# Design review: a helical minibinder against the nucleoid-associated protein IPV69_06990

A lone glutamate stands out on the target helix at this site, because its neighbors there are mostly aliphatic residues and threonines. A binder that covers this helix has to bury greasy surface and also answer a negative charge. The target is the bacterial nucleoid-associated protein IPV69_06990, and the binder is an 87-residue helical minibinder. Structures and binding outcomes alike are computed here, and no measurement has confirmed them.

Target sequence: MPAMLAKARELQEKMKTMQEELVRRTVTAEAGGGMVEATCNGKMELVKLRIDKSKVDPNDTELIEDLTVAAVHAAQVKAANMAKAEMERIAGSLGLPPGVLPGM

Starting binder sequence: SEEAFERHAERLVREADEASDDPNELLLALVLIAIRLAADHPGISLRRLRRFADERAAELRRKLPPEYAGSIDHNRDVAKDVVEQLR

The glutamate is target Glu65. Around it on the helix lie Thr61, Ile64, Thr68, Val69 and Val72. Beside the helix, a strand running through Lys48, Leu49, Arg50 and Ile51 offers backbone as well as side chains, and a second acid, Glu45, sits in a loop. In the starting model, binder helix 2 covers the target helix: Leu32 lies against Glu65 and Thr68, Ile35 against Ile64, and Arg36 forms a salt bridge with Glu65. Binder helix 4 covers the loop and strand through Ser71, His74, Val78, Val82 and Gln85. Each variant below is compared with the parent sequence, meaning the best design up to that point.

1. D40E/D54E, compared with the parent sequence, is predicted to enhance affinity for the target. Asp40, on binder helix 2, has no lasting target contact, and Glu40 only grazes target Thr61. Position 54, on helix 3, is away from the target before and after. Both edits keep the negative charge and lengthen the side chain by one carbon. The slight new touch at Thr61 is thin evidence for a cause, and the gain cannot be divided between the two edits. Both are carried forward into the parent sequence.

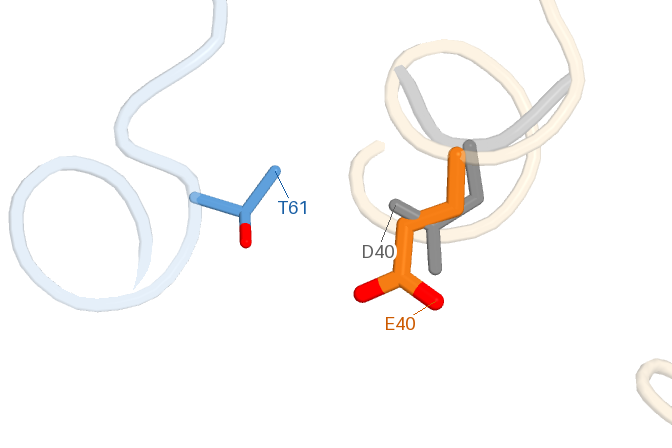
Close-up of D40E near target Thr61, with the old side chain in gray, the new one in orange and the target residue in blue. Throughout, dashed lines are the polar contacts of just the one model drawn; only those that persist from model to model count as bonds in the text.

2. The effect of N75M/Q85W on binding, judged against the parent sequence, is predicted to be a large reduction. Both positions are on binder helix 4. Asn75 makes only a light touch on target Leu46. Gln85 does more: its side chain hydrogen-bonds to the backbone of Leu49 and Ile51, and its own backbone hydrogen-bonds to Lys53. With both edits, the model no longer settles on a reliable placement. A likely reason is that tryptophan, bulky and aromatic, cannot stand in for glutamine's compact polar amide, though N75M may contribute. Neither edit is kept.

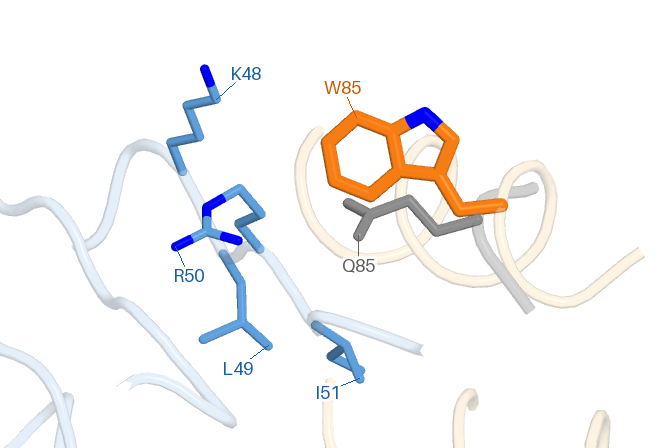
Close-up of Q85W, laid onto the earlier design's pose, beside target Lys48, Leu49, Arg50 and Ile51.

3. The binder with V83A is predicted to outbind the parent sequence. Position 83 is on binder helix 4 but has no lasting target contact, either as valine or as alanine. The visible change is at a neighbor: binder Leu86 now rests against target Ile51. That extra apolar contact may account for the gain, perhaps because the smaller alanine leaves more room nearby, but the contacts do not prove it. V83A joins the parent sequence.

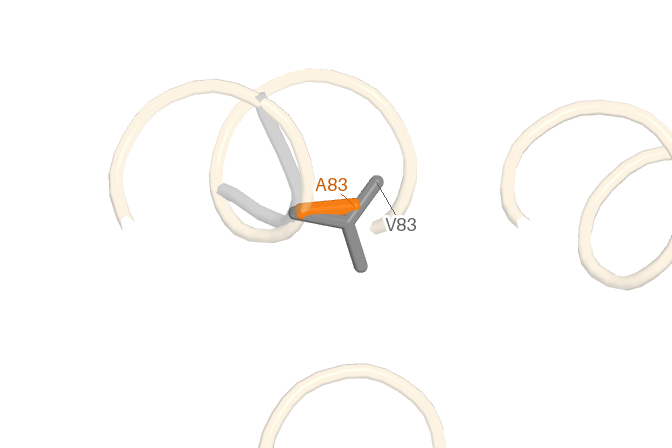
Close-up of V83A, where no target residue is close enough to be drawn.

4. A39E/Q85R is worth a look, because it is predicted to impair binding severely. Ala39, on binder helix 2, lightly touches target Pro58, Asn59 and Thr61. Gln85, on helix 4, still holds the backbone of Leu49 and Ile51 through its side chain. With glutamate and arginine in place, no dependable binding arrangement emerges. Arginine is longer than glutamine and positively charged, which probably suits a spot close to target Lys53 poorly. A39E also puts a larger, charged group where a small one sat, so the blame cannot be assigned. The parent sequence is unchanged.

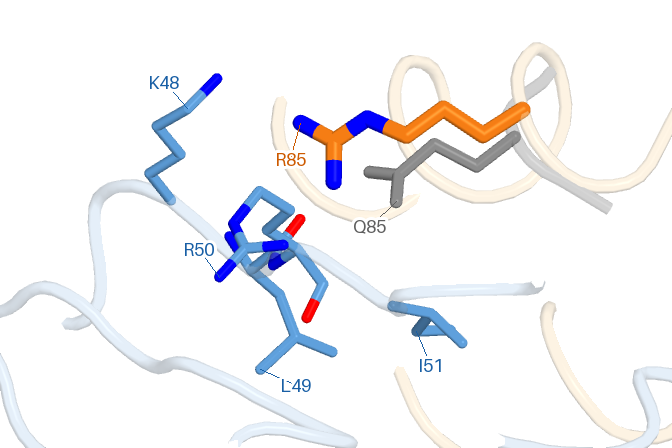
Close-up of Q85R, laid onto the earlier design's pose, beside target Lys48, Leu49, Arg50 and Ile51.

5. Consider R51E, which is predicted to leave binding about where it was. Position 51 is on binder helix 3, and neither the arginine nor the glutamate has a lasting contact with the target. The edit reverses a charge, yet it does so away from the modelled interface, which probably explains the small response. R51E is not carried forward.

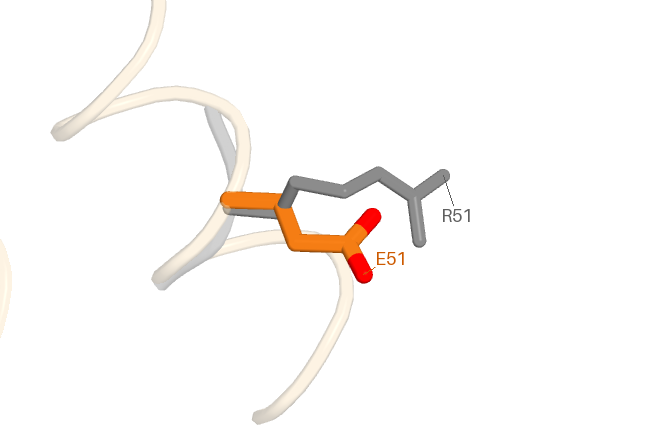
Close-up of R51E, where no target residue is close enough to be drawn.

6. Relative to the parent sequence, S71D is predicted to weaken the association with the target by a wide margin. Ser71, on binder helix 4, hydrogen-bonds to target Glu45. Once it becomes aspartate, the prediction loses confidence in how the two proteins fit together. The probable reason is charge: aspartate brings a second negative group up to an acid, where serine is small and neutral. The serine stays.

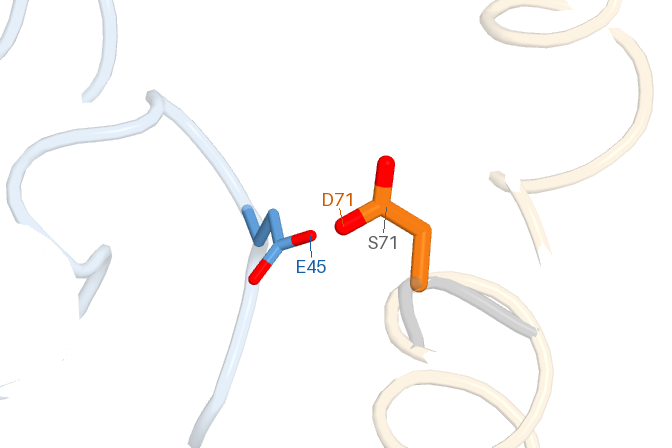
Close-up of S71D, laid onto the earlier design's pose, facing target Glu45.

7. R36I, compared with the parent sequence, is predicted to reduce affinity for the target greatly. Arg36, on binder helix 2, forms the salt bridge with target Glu65. Isoleucine has no charge to offer, and with it the model finds no trustworthy pose. Leaving Glu65 without its positive partner is the likely cost, even though much of the surrounding helix surface is apolar. The parent sequence keeps its arginine.

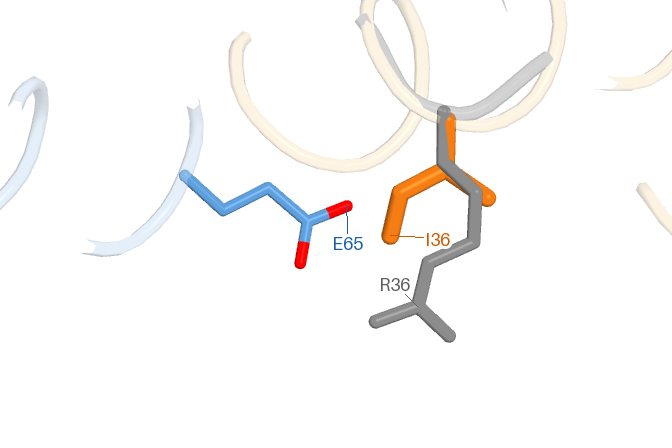
Close-up of R36I, laid onto the earlier design's pose, facing target Glu65.

8. The effect of I33K on binding, judged against the parent sequence, is predicted to be an improvement. Position 33 is on binder helix 2, yet neither the old isoleucine nor the new lysine keeps a lasting contact with the target. The edit replaces an apolar side chain with a positively charged one. The contacts do not explain why that helps, so the gain is best taken as an observation without a mechanism. I33K is carried forward.

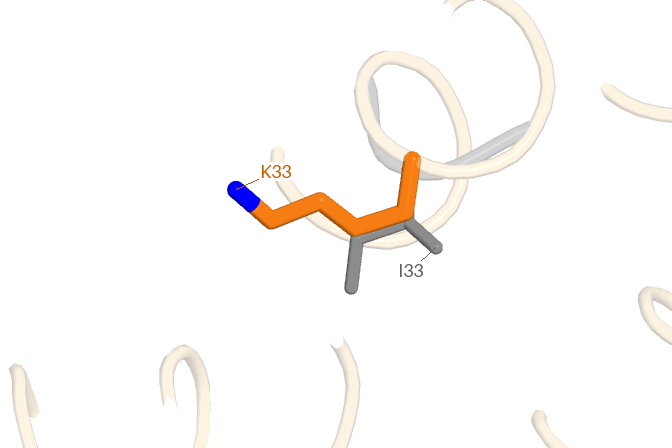
Close-up of I33K, where no target residue is close enough to be drawn.

9. The binder with R36I, tried again now that Lys33 is in the parent sequence, is predicted to underperform that parent by a large margin. In this background Arg36 is modelled resting against target Thr61 as well as forming its salt bridge with Glu65. Isoleucine again leaves no credible pose. The new lysine at position 33 evidently does not make up for the change at 36, which fits the idea that the charge is needed at this exact place. Arg36 remains.

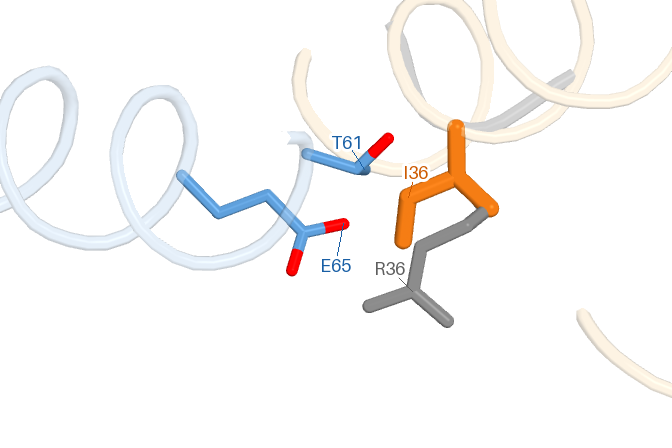
Close-up of R36I in the Lys33 background, laid onto the earlier design's pose, with target Thr61 and Glu65.

10. R36L is worth a look, because it is predicted to impair binding heavily. The arginine it replaces, on binder helix 2, has the same two partners as before, Thr61 and Glu65. Leucine is apolar like isoleucine but differently branched, and the model is equally unable to place the binder with confidence. Since both shapes fare badly, the missing positive charge is a likelier cause than a poor choice of aliphatic side chain. The edit is dropped.

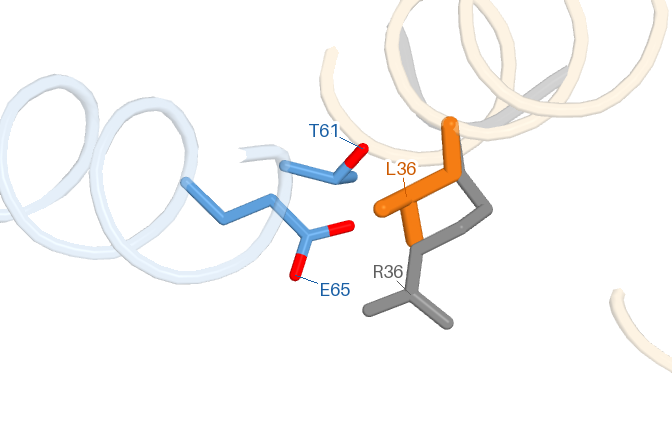
Close-up of R36L, laid onto the earlier design's pose, with target Thr61 and Glu65.

11. Consider E40H, which is predicted to leave binding roughly unchanged. Glu40, on binder helix 2, makes only a glancing contact with target Thr61. Histidine gains a hydrogen bond to that same threonine, yet the prediction hardly responds. One polar contact at this spot seems to add little. The parent sequence keeps Glu40.

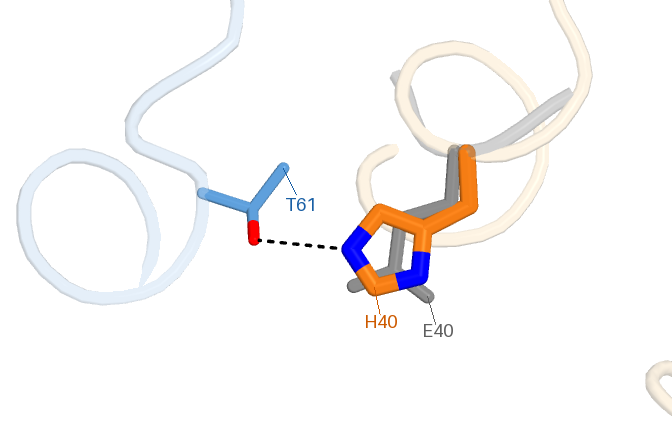
Close-up of E40H beside target Thr61.

12. Relative to the parent sequence, L28R/R36Q is predicted to weaken the association with the target drastically. Both positions are on binder helix 2. Leu28 lies against target Val69 and Val72, while Arg36 meets Thr61 and pairs with Glu65. The double variant yields no reliable pose. It puts a charge against two valines and removes one opposite an acid, and either change could plausibly hurt. Glutamine at 36 is polar but neutral, so it cannot restore the salt bridge. The two effects cannot be separated, and neither edit is kept.

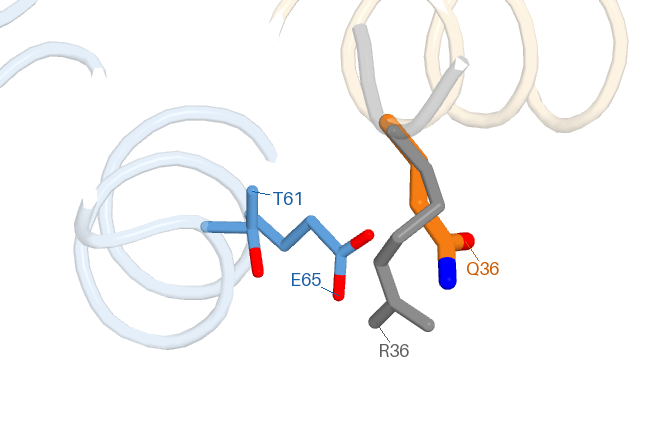
Close-up of R36Q beside target Thr61 and Glu65.

13. S71A/R87H, compared with the parent sequence, is predicted to preserve affinity for the target. Ser71, on binder helix 4, gives up its hydrogen bond to target Glu45, and alanine rests against that residue instead. Binder His74 now hydrogen-bonds to Glu45, which may offset the loss. Arg87, in the loop at the end of the chain, only brushed target Lys53, and histidine has no lasting contact there. A small, neutral residue at 71 therefore appears tolerable, at least in this pairing. Neither edit is carried forward.

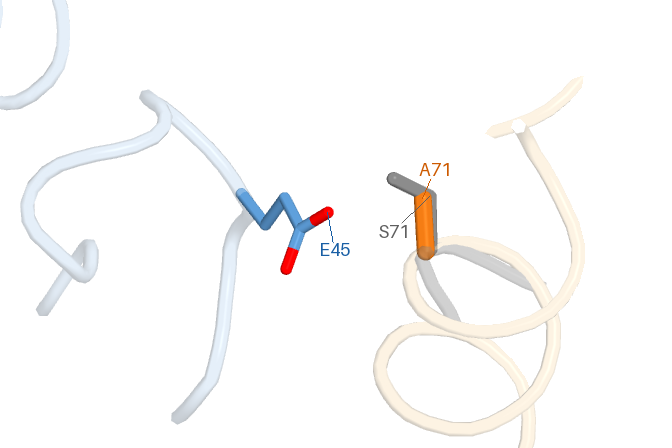
Close-up of S71A beside target Glu45.

14. The effect of E40L on binding, judged against the parent sequence, is predicted to be close to neutral. On binder helix 2, the glutamate's faint touch on target Thr61 becomes a fuller contact with leucine. That added contact brings no clear benefit, just as the histidine's hydrogen bond brought none. Thr61 is probably too minor a partner at this position to shift the balance. Glu40 stays.

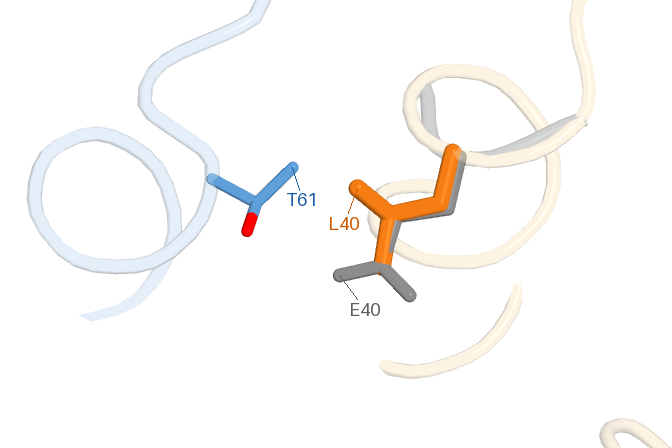
Close-up of E40L beside target Thr61.

15. The binder with V82A is predicted to match the parent sequence, near enough. Val82, on binder helix 4, lies against target Ile51. Alanine is smaller and keeps only faint contact with Leu49 and Ile51. The loss of apolar surface costs little in the prediction, possibly because Leu86 also covers Ile51 in this parent. The valine is retained.

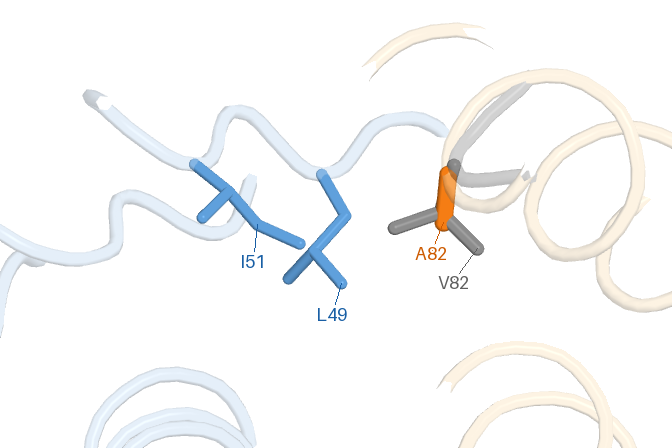
Close-up of V82A beside target Leu49 and Ile51.

16. E40A is worth a look, because it is predicted not to move binding to the target noticeably. Alanine cuts the side chain on binder helix 2 back to a single carbon, and the light touch on target Thr61 disappears. The glutamate's contact therefore seems to contribute little in this background. The parent sequence does not change.

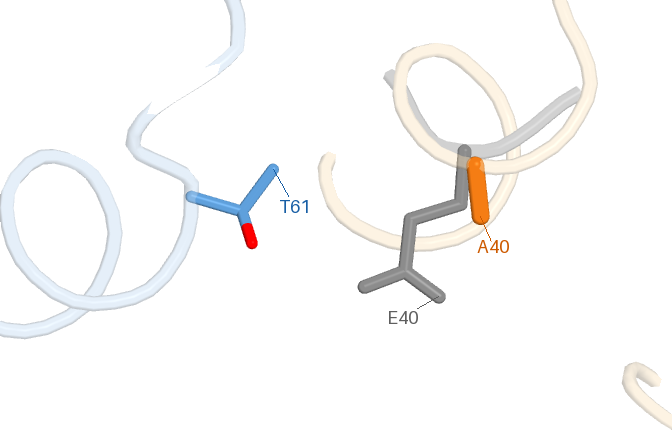
Close-up of E40A beside target Thr61.

17. Consider I35H, which is predicted to worsen binding severely. Ile35, on binder helix 2, sits against target Ile64, one aliphatic side chain on another. With histidine there, the model can no longer commit to a binding pose. The likely reason is polarity: a histidine ring is a poor replacement for a greasy side chain against isoleucine. Ile35 stays in the parent sequence.

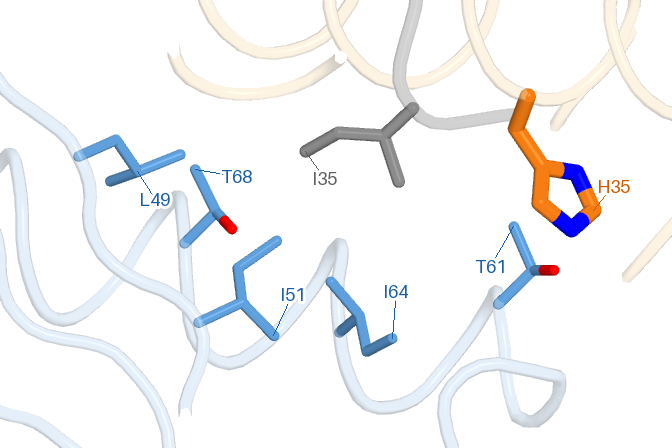
Close-up of I35H, laid onto the earlier design's pose, among target Leu49, Ile51, Thr61, Ile64 and Thr68.

18. Relative to the parent sequence, V31I/L32I is predicted to weaken the association with the target, plainly but without losing the pose. Both positions are on binder helix 2. Val31 lightly touches target Leu46 and Leu49, and isoleucine does the same. Leu32 lies against Glu65, Thr68 and Val69, whereas Ile32 keeps the first two and loses Val69. That lost apolar contact may be part of the cost, though the edits are not tested apart. Neither is adopted.

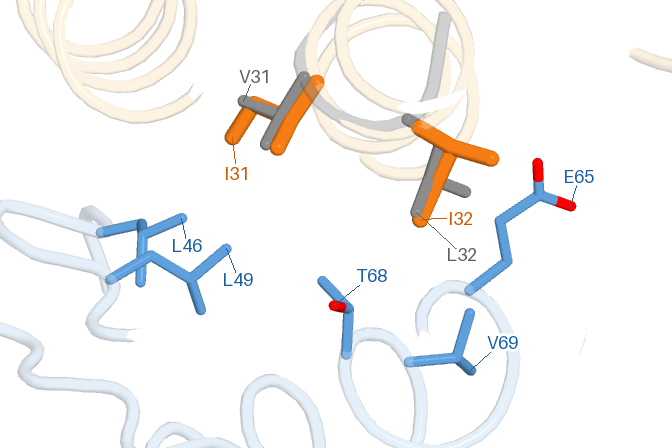
Close-up of V31I and L32I beside target Leu46, Leu49, Glu65, Thr68 and Val69.

The best design overall is the parent sequence as it now stands, carrying D40E, D54E, V83A and I33K. It is predicted to bind far better than the starting design, with a confidently modelled interface.

Final binder sequence: SEEAFERHAERLVREADEASDDPNELLLALVLKAIRLAAEHPGISLRRLRRFAEERAAELRRKLPPEYAGSIDHNRDVAKDVAEQLR

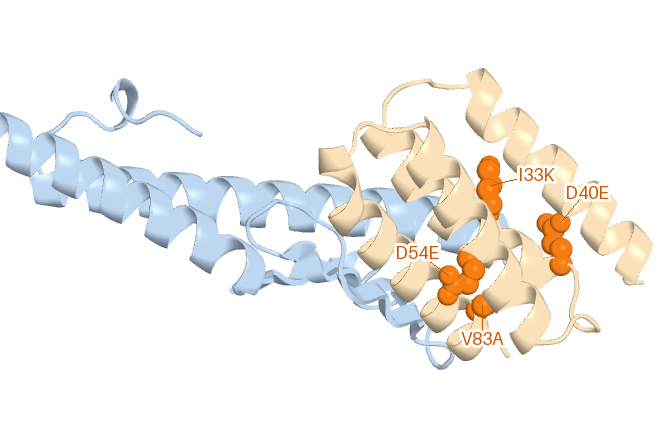
The whole final complex, with the target in pale blue, the binder in pale orange and the side chains that differ from the start as orange spheres.

What this target wants, as far as the predictions go, is a binder with two working helices. On helix 2, they favor arginine at 36 to pair with target Glu65. Isoleucine, leucine and glutamine all fare far worse there, although the glutamine came together with L28R. They also favor an aliphatic residue at 35 against Ile64, where histidine fails. Leucine at 32 looks preferable to isoleucine, with the doubt that V31I was changed alongside it. Leu28 fits the apolar patch of Val69 and Val72, but its importance is not isolated.

On helix 4, the predictions favor glutamine at 85, whose side chain reaches the strand backbone at Leu49 and Ile51. Tryptophan and arginine both accompany large losses, each with a second edit present. Position 71, facing Glu45, calls for something small and neutral: serine works, alanine is tolerated alongside R87H, and aspartate is best avoided. His74 and Val78 carry contacts that no variant tests directly, so keeping them is simply prudent. Val82 can shrink to alanine at little predicted cost.

Position 40 is permissive, since histidine, leucine and alanine all perform about as well as glutamate, so extra contact with Thr61 is a weak goal. The gains from V83A and I33K arise at positions that do not touch the target, and so are worth keeping without claiming to know why. The broad advice the predictions support is to match Glu65 with a positive charge, cover the aliphatic surface with aliphatic side chains, keep the polar reach to the strand, and bring no negative charge up to Glu45.